# Substitutions in a minibinder against a Vibrio porin family protein

A phenylalanine at the very end of the target chain marked one edge of the binding site on this Vibrio porin family protein. From there the site crossed strands rich in glycine, alanine and aliphatic residues to an acidic patch. The 67-residue minibinder lay along it mainly through its first helix. Every structure here was predicted, and each verdict on binding came from a computed assessment of the interface, not a measurement.

Target sequence: MKKTLLIPMLALFASSTTFANSLVYGGASAGSSEYLNDKSVSYSLYVGTGVIPFLGIEGGYTDFGKFDAAGGDIQAEAAYGALRPNVTFGPLQIYAKLGVNSWVLEGDAGVNIEDDDGVDEMWAVGADYAMFGPMALGIEYSNYSFGNKDVKSINATATFYFF

Starting binder: DHHKREKRRAKIRIFLYSTLLLISTVLTIALKIFPEYYGPQAPEMIEFLLEVQPELIEEIIKDLELN

Predicted complex (target, then binder):
Amino acid sequence: MKKTLLIPMLALFASSTTFANSLVYGGASAGSSEYLNDKSVSYSLYVGTGVIPFLGIEGGYTDFGKFDAAGGDIQAEAAYGALRPNVTFGPLQIYAKLGVNSWVLEGDAGVNIEDDDGVDEMWAVGADYAMFGPMALGIEYSNYSFGNKDVKSINATATFYFF
Amino acid sequence: DHHKREKRRAKIRIFLYSTLLLISTVLTIALKIFPEYYGPQAPEMIEFLLEVQPELIEEIIKDLELN
């Protein structure tokens, strides 16, 4: 077997598959979230498409975890839809997400804070690095507005591209 | 209490499924208008998207009945 074929195949894949040219992508992320100066673990699942150069459309769901509230824990989660402007430099893509989120705050039984929900803006910034085959790994910092407060998160991402 | 919690979770699901439906619709239209740009897998992708869209609509309707 010729190991020199690996490098040309990797280059062909990178040149034929750019982040902005991908038909559909999906991925997951995990990281640290912060709400009201308390920290938790966040998880996200998302899908999107890049039908327009330098601009994607993405929809997803994030579980921000539980945070300390008066008398107990409060759970935060959101769904979002966003535009994803991006620029690509070889295997590196830098992006932003600008959109809206539909969020929910729910306390455990016995919590004195009222449950709440709403629709507000969200944004994120991040960078992805193309890895093996149809996969990119990256890091993302996000801000989800929950009324007059926000949930911030920093996540590691894994994104898979499909045709 | 459980009823209210389910209604709030239904709202978030409606938002999510509506966003996915929008993405799917935009992608389907783009694939039909510019098939040469997206290569030979465009017909299979169109077929998949057309199968998924009614399922998303069904889930949205189901969640709307909870609200």
């Amino acid at each position: 077997m010729k190991k020199t074929l690996l490098i040309p195949m990797l280059a062909l894949f990178a040149s034929s598959t750019t982040f902005a040219n991908s038909l559909v992508y999906g991925g997951a992320s995990a990281g640290s979230s912060e709400y009201l100066n308390d920290k938790s673990v966040s998880y996200s699942l998302y899908v999107g498409t890049g039908v327009i150069p330098f601009l994607g459309i993405e929809g997803g769901y994030t579980d921000f975890g539980k945070f300390d509230a008066a008398g107990g824990d409060i759970q935060a989660e959101a769904a979002y839809g966003a535009l994803r402007p991006n620029v690509t430099f070889g295997p590196l893509q830098i992006y932003a997400k600008l959109g809206v989120n539909s969020w929910v705050l729910e306390g455990d039984a016995g919590v004195n804070i009222e449950d709440d929900d709403g629709v507000d803006e969200m944004w994120a910034v991040g960078a992805d690095y193309a890895m093996f085959g149809p996969m990119a790994l990256g890091i993302e910092y996000s801000n989800y507005s929950f009324g007059n407060k926000d949930v911030k998160s920093i996540n590691a991402t894994a994104t898979f591209y499909f045709f | 209490d459980h009823h209210k919690r389910e209604k709030r979770r239904a709202k978030i699901r409606i938002f999510l499924y509506s966003t996915l439906l929008l993405i799917s619709t935009v992608l389907t239209i783009a694939l039909k208008i510019f098939p040469e740009y997206y290569g030979p897998q465009a017909p299979e992708m169109i077929e998949f998207l057309l199968e998924v869209q009614p399922e998303l609509i069904e889930e949205i309707i189901k969640d709307l009945e909870l609200n």

Each design was compared with its parent, the best design up to that point.

## 1. Position 23

With I to T at position 23, the design was expected to be a weaker binder. Binder I23 had rested on target T49, I57 and E58, whereas the variant could not be placed reliably. Threonine probably offered too little nonpolar surface for these strands.

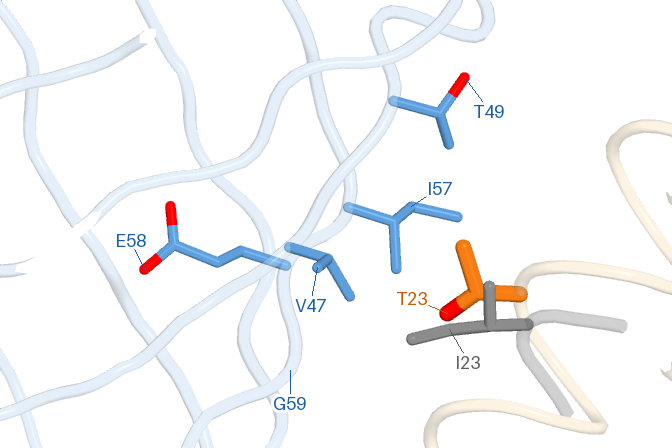
I to T at position 23 near target T49, I57 and E58, with the old side chain gray, the new one orange and target residues blue. These views use one predicted model apiece and draw its polar contacts as dashes; the text counts only contacts that most of the models share.

## 2. Positions 15 and 23

Combining F to Y at position 15 with I to E at position 23 left the modelled interface about level. Tyrosine retained phenylalanine's contacts with target A79, Y80, V100 and S102 and added a hydrogen bond to the V100 backbone. Glutamate kept isoleucine's partners and bonded to the backbone of target E58 and G59. These bonds may have only offset the cost of burying polar groups.

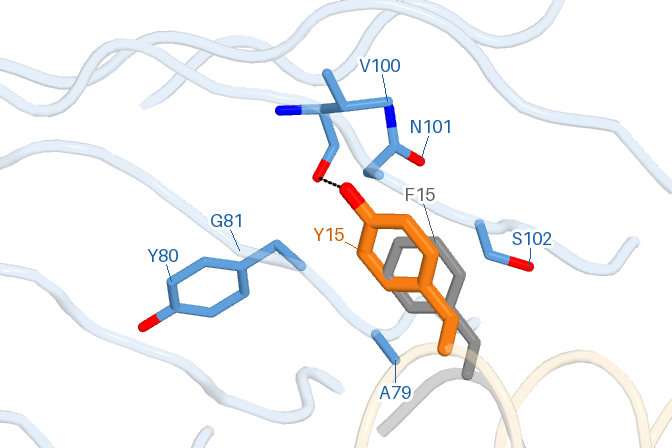
F to Y at position 15 with target A79, Y80, V100 and S102.

## 3. Position 27

The modelled interface improved greatly with L to Q at position 27. Leucine had touched target L23 and V24; glutamine contacted L23 and T49 and hydrogen-bonded to the L23 backbone. Its amide plausibly satisfied an exposed backbone group that leucine could only cover. This design became the parent.

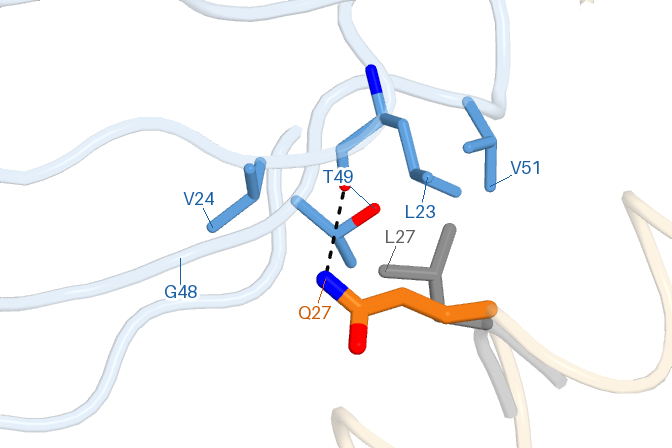
L to Q at position 27 with target L23, V24 and T49.

## 4. Positions 8 and 45

R to Q at position 8, together with M to V at position 45, gave what was expected to be a much weaker binder. Arginine had formed salt bridges with target E106 and D115, while glutamine touched only D117. In the second helix, valine preserved methionine's contact with target F163. Lost charge pairing was the likelier cause, although neither substitution was tested alone.

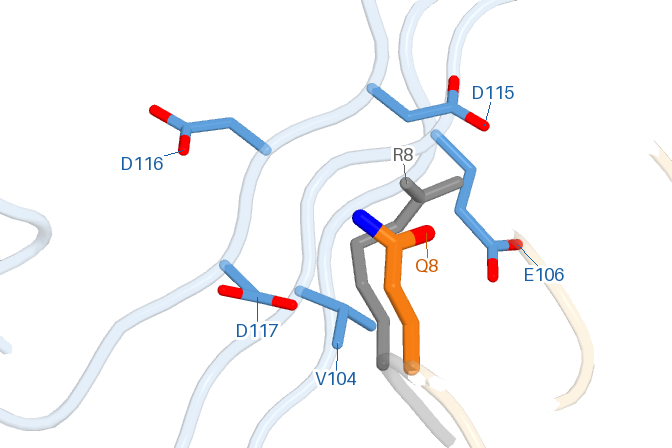
R to Q at position 8 with target E106, D115 and D117.

## 5. Positions 9 and 23

After R to N at position 9 and I to E at position 23, the modelled interface deteriorated sharply. Asparagine scarcely reached target E77 and E106, arginine's former salt-bridge partners. Glutamate bonded to the backbone of target G48 and T49 but gave up isoleucine's packing against T49, I57 and E58. Its tolerance in design 2 pointed toward the missing arginine, though the backgrounds differed.

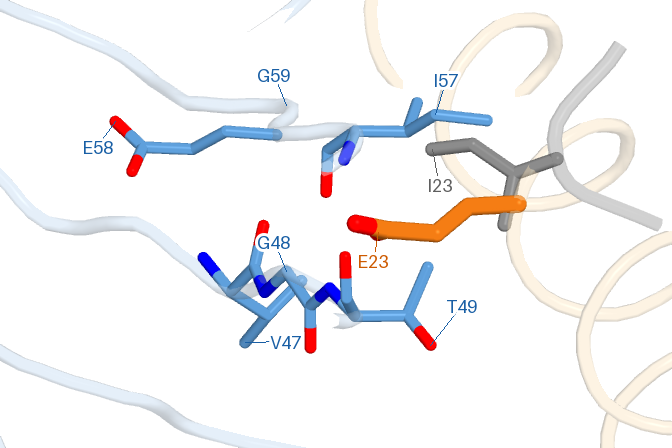
I to E at position 23 with target G48, T49, I57 and E58.

## 6. Position 12

A much weaker binder was expected from I to F at position 12. The parent's isoleucine touched target V104, but the variant had no dependable binding pose. A rigid ring may have fitted poorly against the strands here.

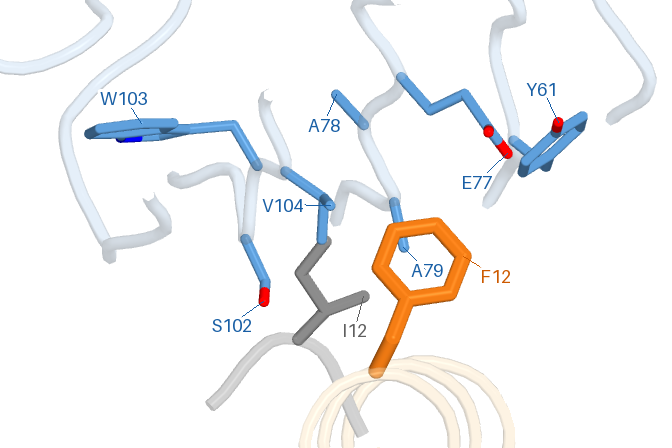
I to F at position 12 with target A78, A79, S102 and V104.

## 7. Positions 38 and 45

Pairing Y to M at position 38 with M to E at position 45 made the modelled interface deteriorate severely. Tyrosine, in the binder's loop, had contacted target L23, and methionine had contacted target F163; the variant's placement was uncertain. Losing the ring or putting a charge beside a hydrophobic residue could each have been responsible.

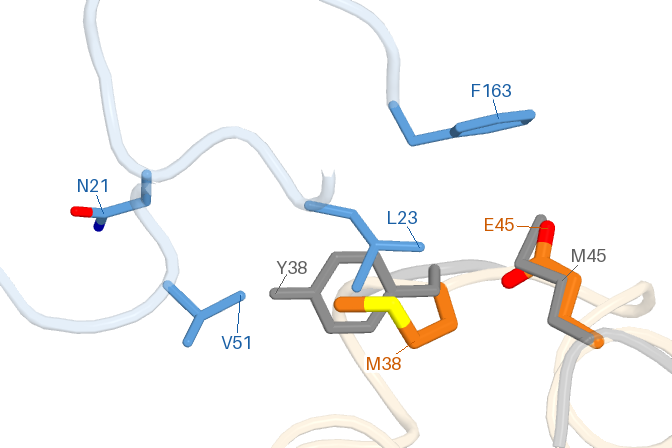
Y to M at position 38 and M to E at position 45, laid onto the parent's pose near target L23 and F163.

## 8. Position 31

The design carrying L to F at position 31 was expected to be a far weaker binder. Leucine had leaned on target L23, and no trustworthy pose emerged with phenylalanine, suggesting little room for a ring.

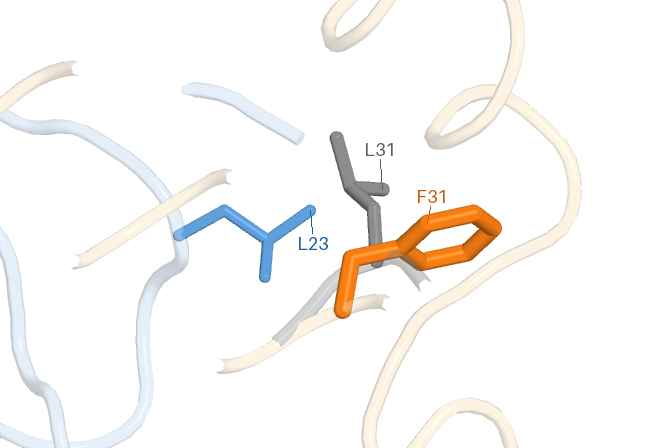
L to F at position 31 beside target L23.

## 9. Position 31

With L to A at position 31, the modelled interface deteriorated heavily. Alanine made no persistent target contact, and binder Q27 also lost its packing against target L23. Taken with design 8, this implied a need for a side chain near leucine's size.

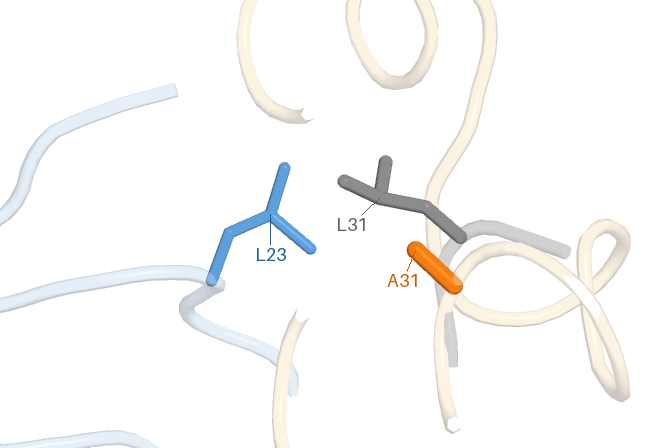
L to A at position 31 beside target L23.

## 10. Positions 30 and 54

A to K at position 30 and P to K at position 54 together improved the modelled interface. Alanine had touched target V51, whereas lysine reached the backbone of target N21, S22 and G50, where carbonyls could accept its hydrogen bonds. Position 54, in the second helix, had no stable target contact before or after, though an indirect contribution remained possible. Both substitutions were carried forward.

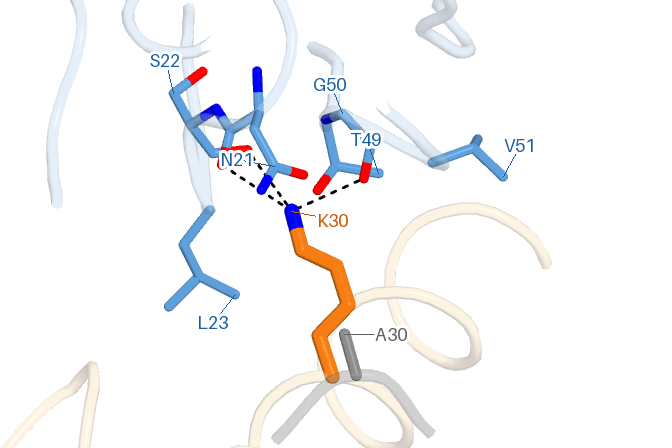
A to K at position 30 with target N21, S22, G50 and V51.

## 11. Positions 27 and 30

Introducing Q to K at position 27 and K to R at position 30 yielded an expected binder much weaker than the parent. Lysine 27 exchanged glutamine's bond to the target L23 backbone for one to S22 and lost contact with T49. Arginine 30 kept only the bond to target G50. Crowding two positive charges here may have been unfavorable, but their effects were not separated.

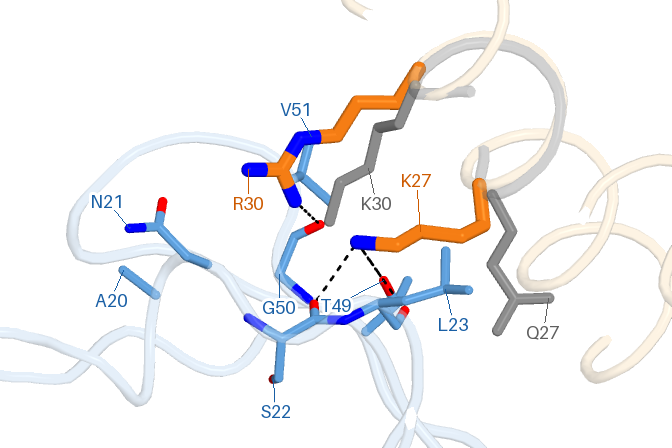
Q to K at position 27 and K to R at position 30 with target N21, S22, L23 and G50.

## 12. Position 22

The modelled interface was essentially unchanged by L to F at position 22. Both side chains touched only target I57, so the ring apparently found little extra surface to cover. Leucine was retained.

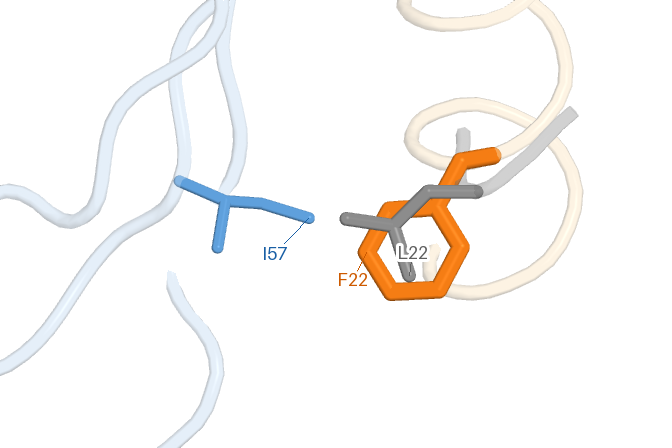
L to F at position 22 beside target I57.

## 13. Position 38

Y to W at position 38 was expected to make a far weaker binder. Tryptophan kept tyrosine's contacts with target L23 and F163, but binder M45 lost its contact with F163. The larger ring may have displaced it, although the contacts hardly explained so large a decline.

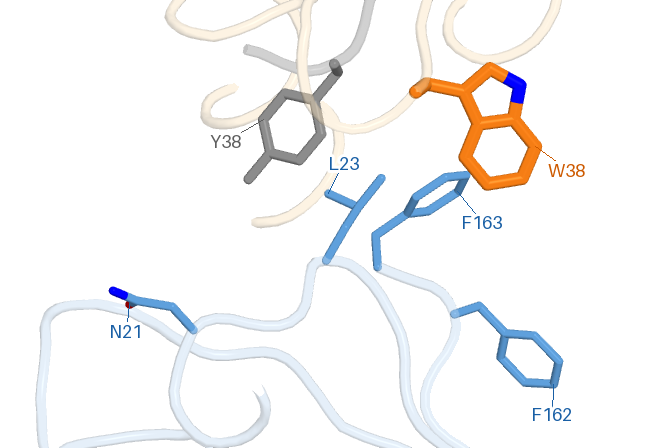
Y to W at position 38 with target L23 and F163.

## 14. Position 30

On substituting K to T at position 30, the design was expected to be a stronger binder. Threonine gave up lysine's backbone hydrogen bonds and settled against target V51. Those bonds were thus dispensable; a compact side chain may have suited the valine, though the contacts alone did not account for the gain. This became the new parent.

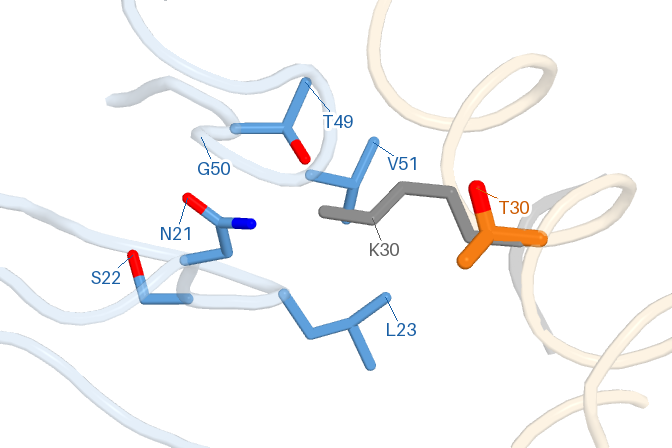
K to T at position 30 with target N21, S22, G50 and V51.

## 15. Positions 12 and 59

With I to M at position 12 and E to K at position 59, the modelled interface improved. Methionine kept isoleucine's contacts with target A78, A79 and S102 and added E77 and V104, perhaps flexing where phenylalanine could not. Binder R8 shifted its salt bridging from target E106 and D115 to D117. Position 59, in the second helix, made no lasting contact, but its charge reversal might have complemented the acidic target. Both substitutions were kept, and their contributions remained unresolved.

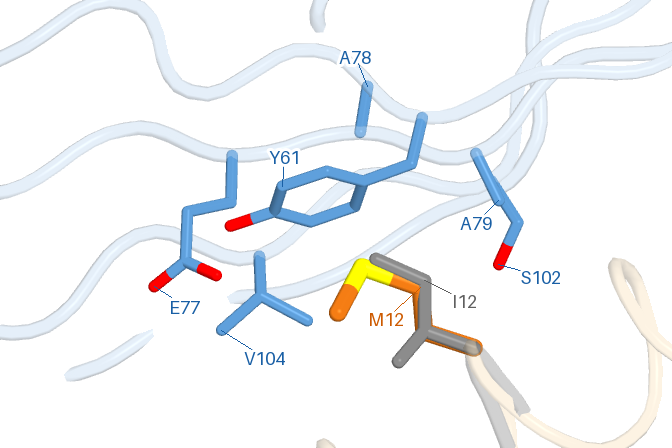
I to M at position 12 with target E77, A78, A79, S102 and V104.

## 16. Positions 16 and 23

The combination of L to H at position 16 and I to Y at position 23 caused a steep deterioration in the modelled interface. Leucine had covered target G60 and A79, and isoleucine had covered G48, T49, I57 and E58. The variant could not be positioned with confidence. Either polar ring may have disrupted the close fit over these strands.

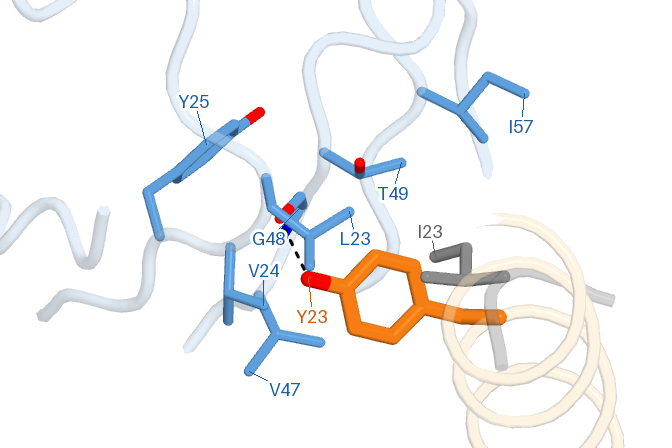
I to Y at position 23 with target G48, T49 and I57.

## The resulting binder and its site

Design 15 was the best overall, with a confidently predicted interface, and was expected to be a much stronger binder than the starting design. It carried M12, Q27, T30, K54 and K59.

Final binder: DHHKREKRRAKMRIFLYSTLLLISTVQTITLKIFPEYYGPQAPEMIEFLLEVQKELIEKIIKDLELN

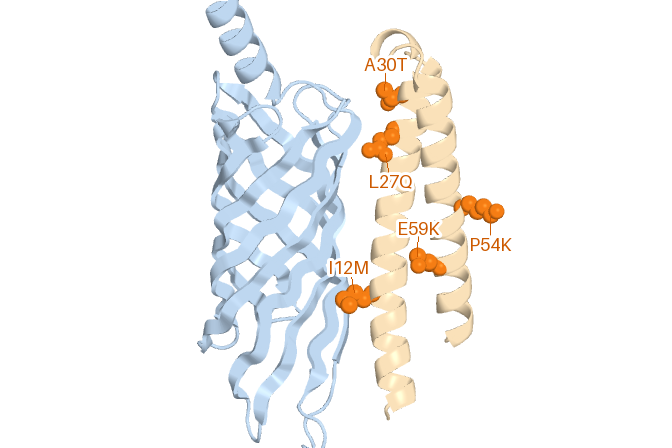
The final complex, with the target pale blue, the binder pale orange and side chains differing from the start as orange spheres.

The predictions favored arginines at binder positions 5, 8 and 9 facing target E77, E106, D115 and D117, followed by nonpolar M12, F15, L16 and I23 along the strands. Farther on, they favored glutamine at 27 to bond with the target L23 backbone and compact threonine at 30 against target V51. Binder L31, Y38 and M45 supplied hydrophobic cover for target L23 and F163.

They disfavored larger rings at binder positions 12, 31 and 38, alanine at 31 and threonine at 23. Evidence from paired substitutions also cautioned against neutralizing positions 8 or 9, charging 27 or 45, and placing polar rings at 16 or 23. Extra hydrogen bonds alone did not reliably improve the modelled interface.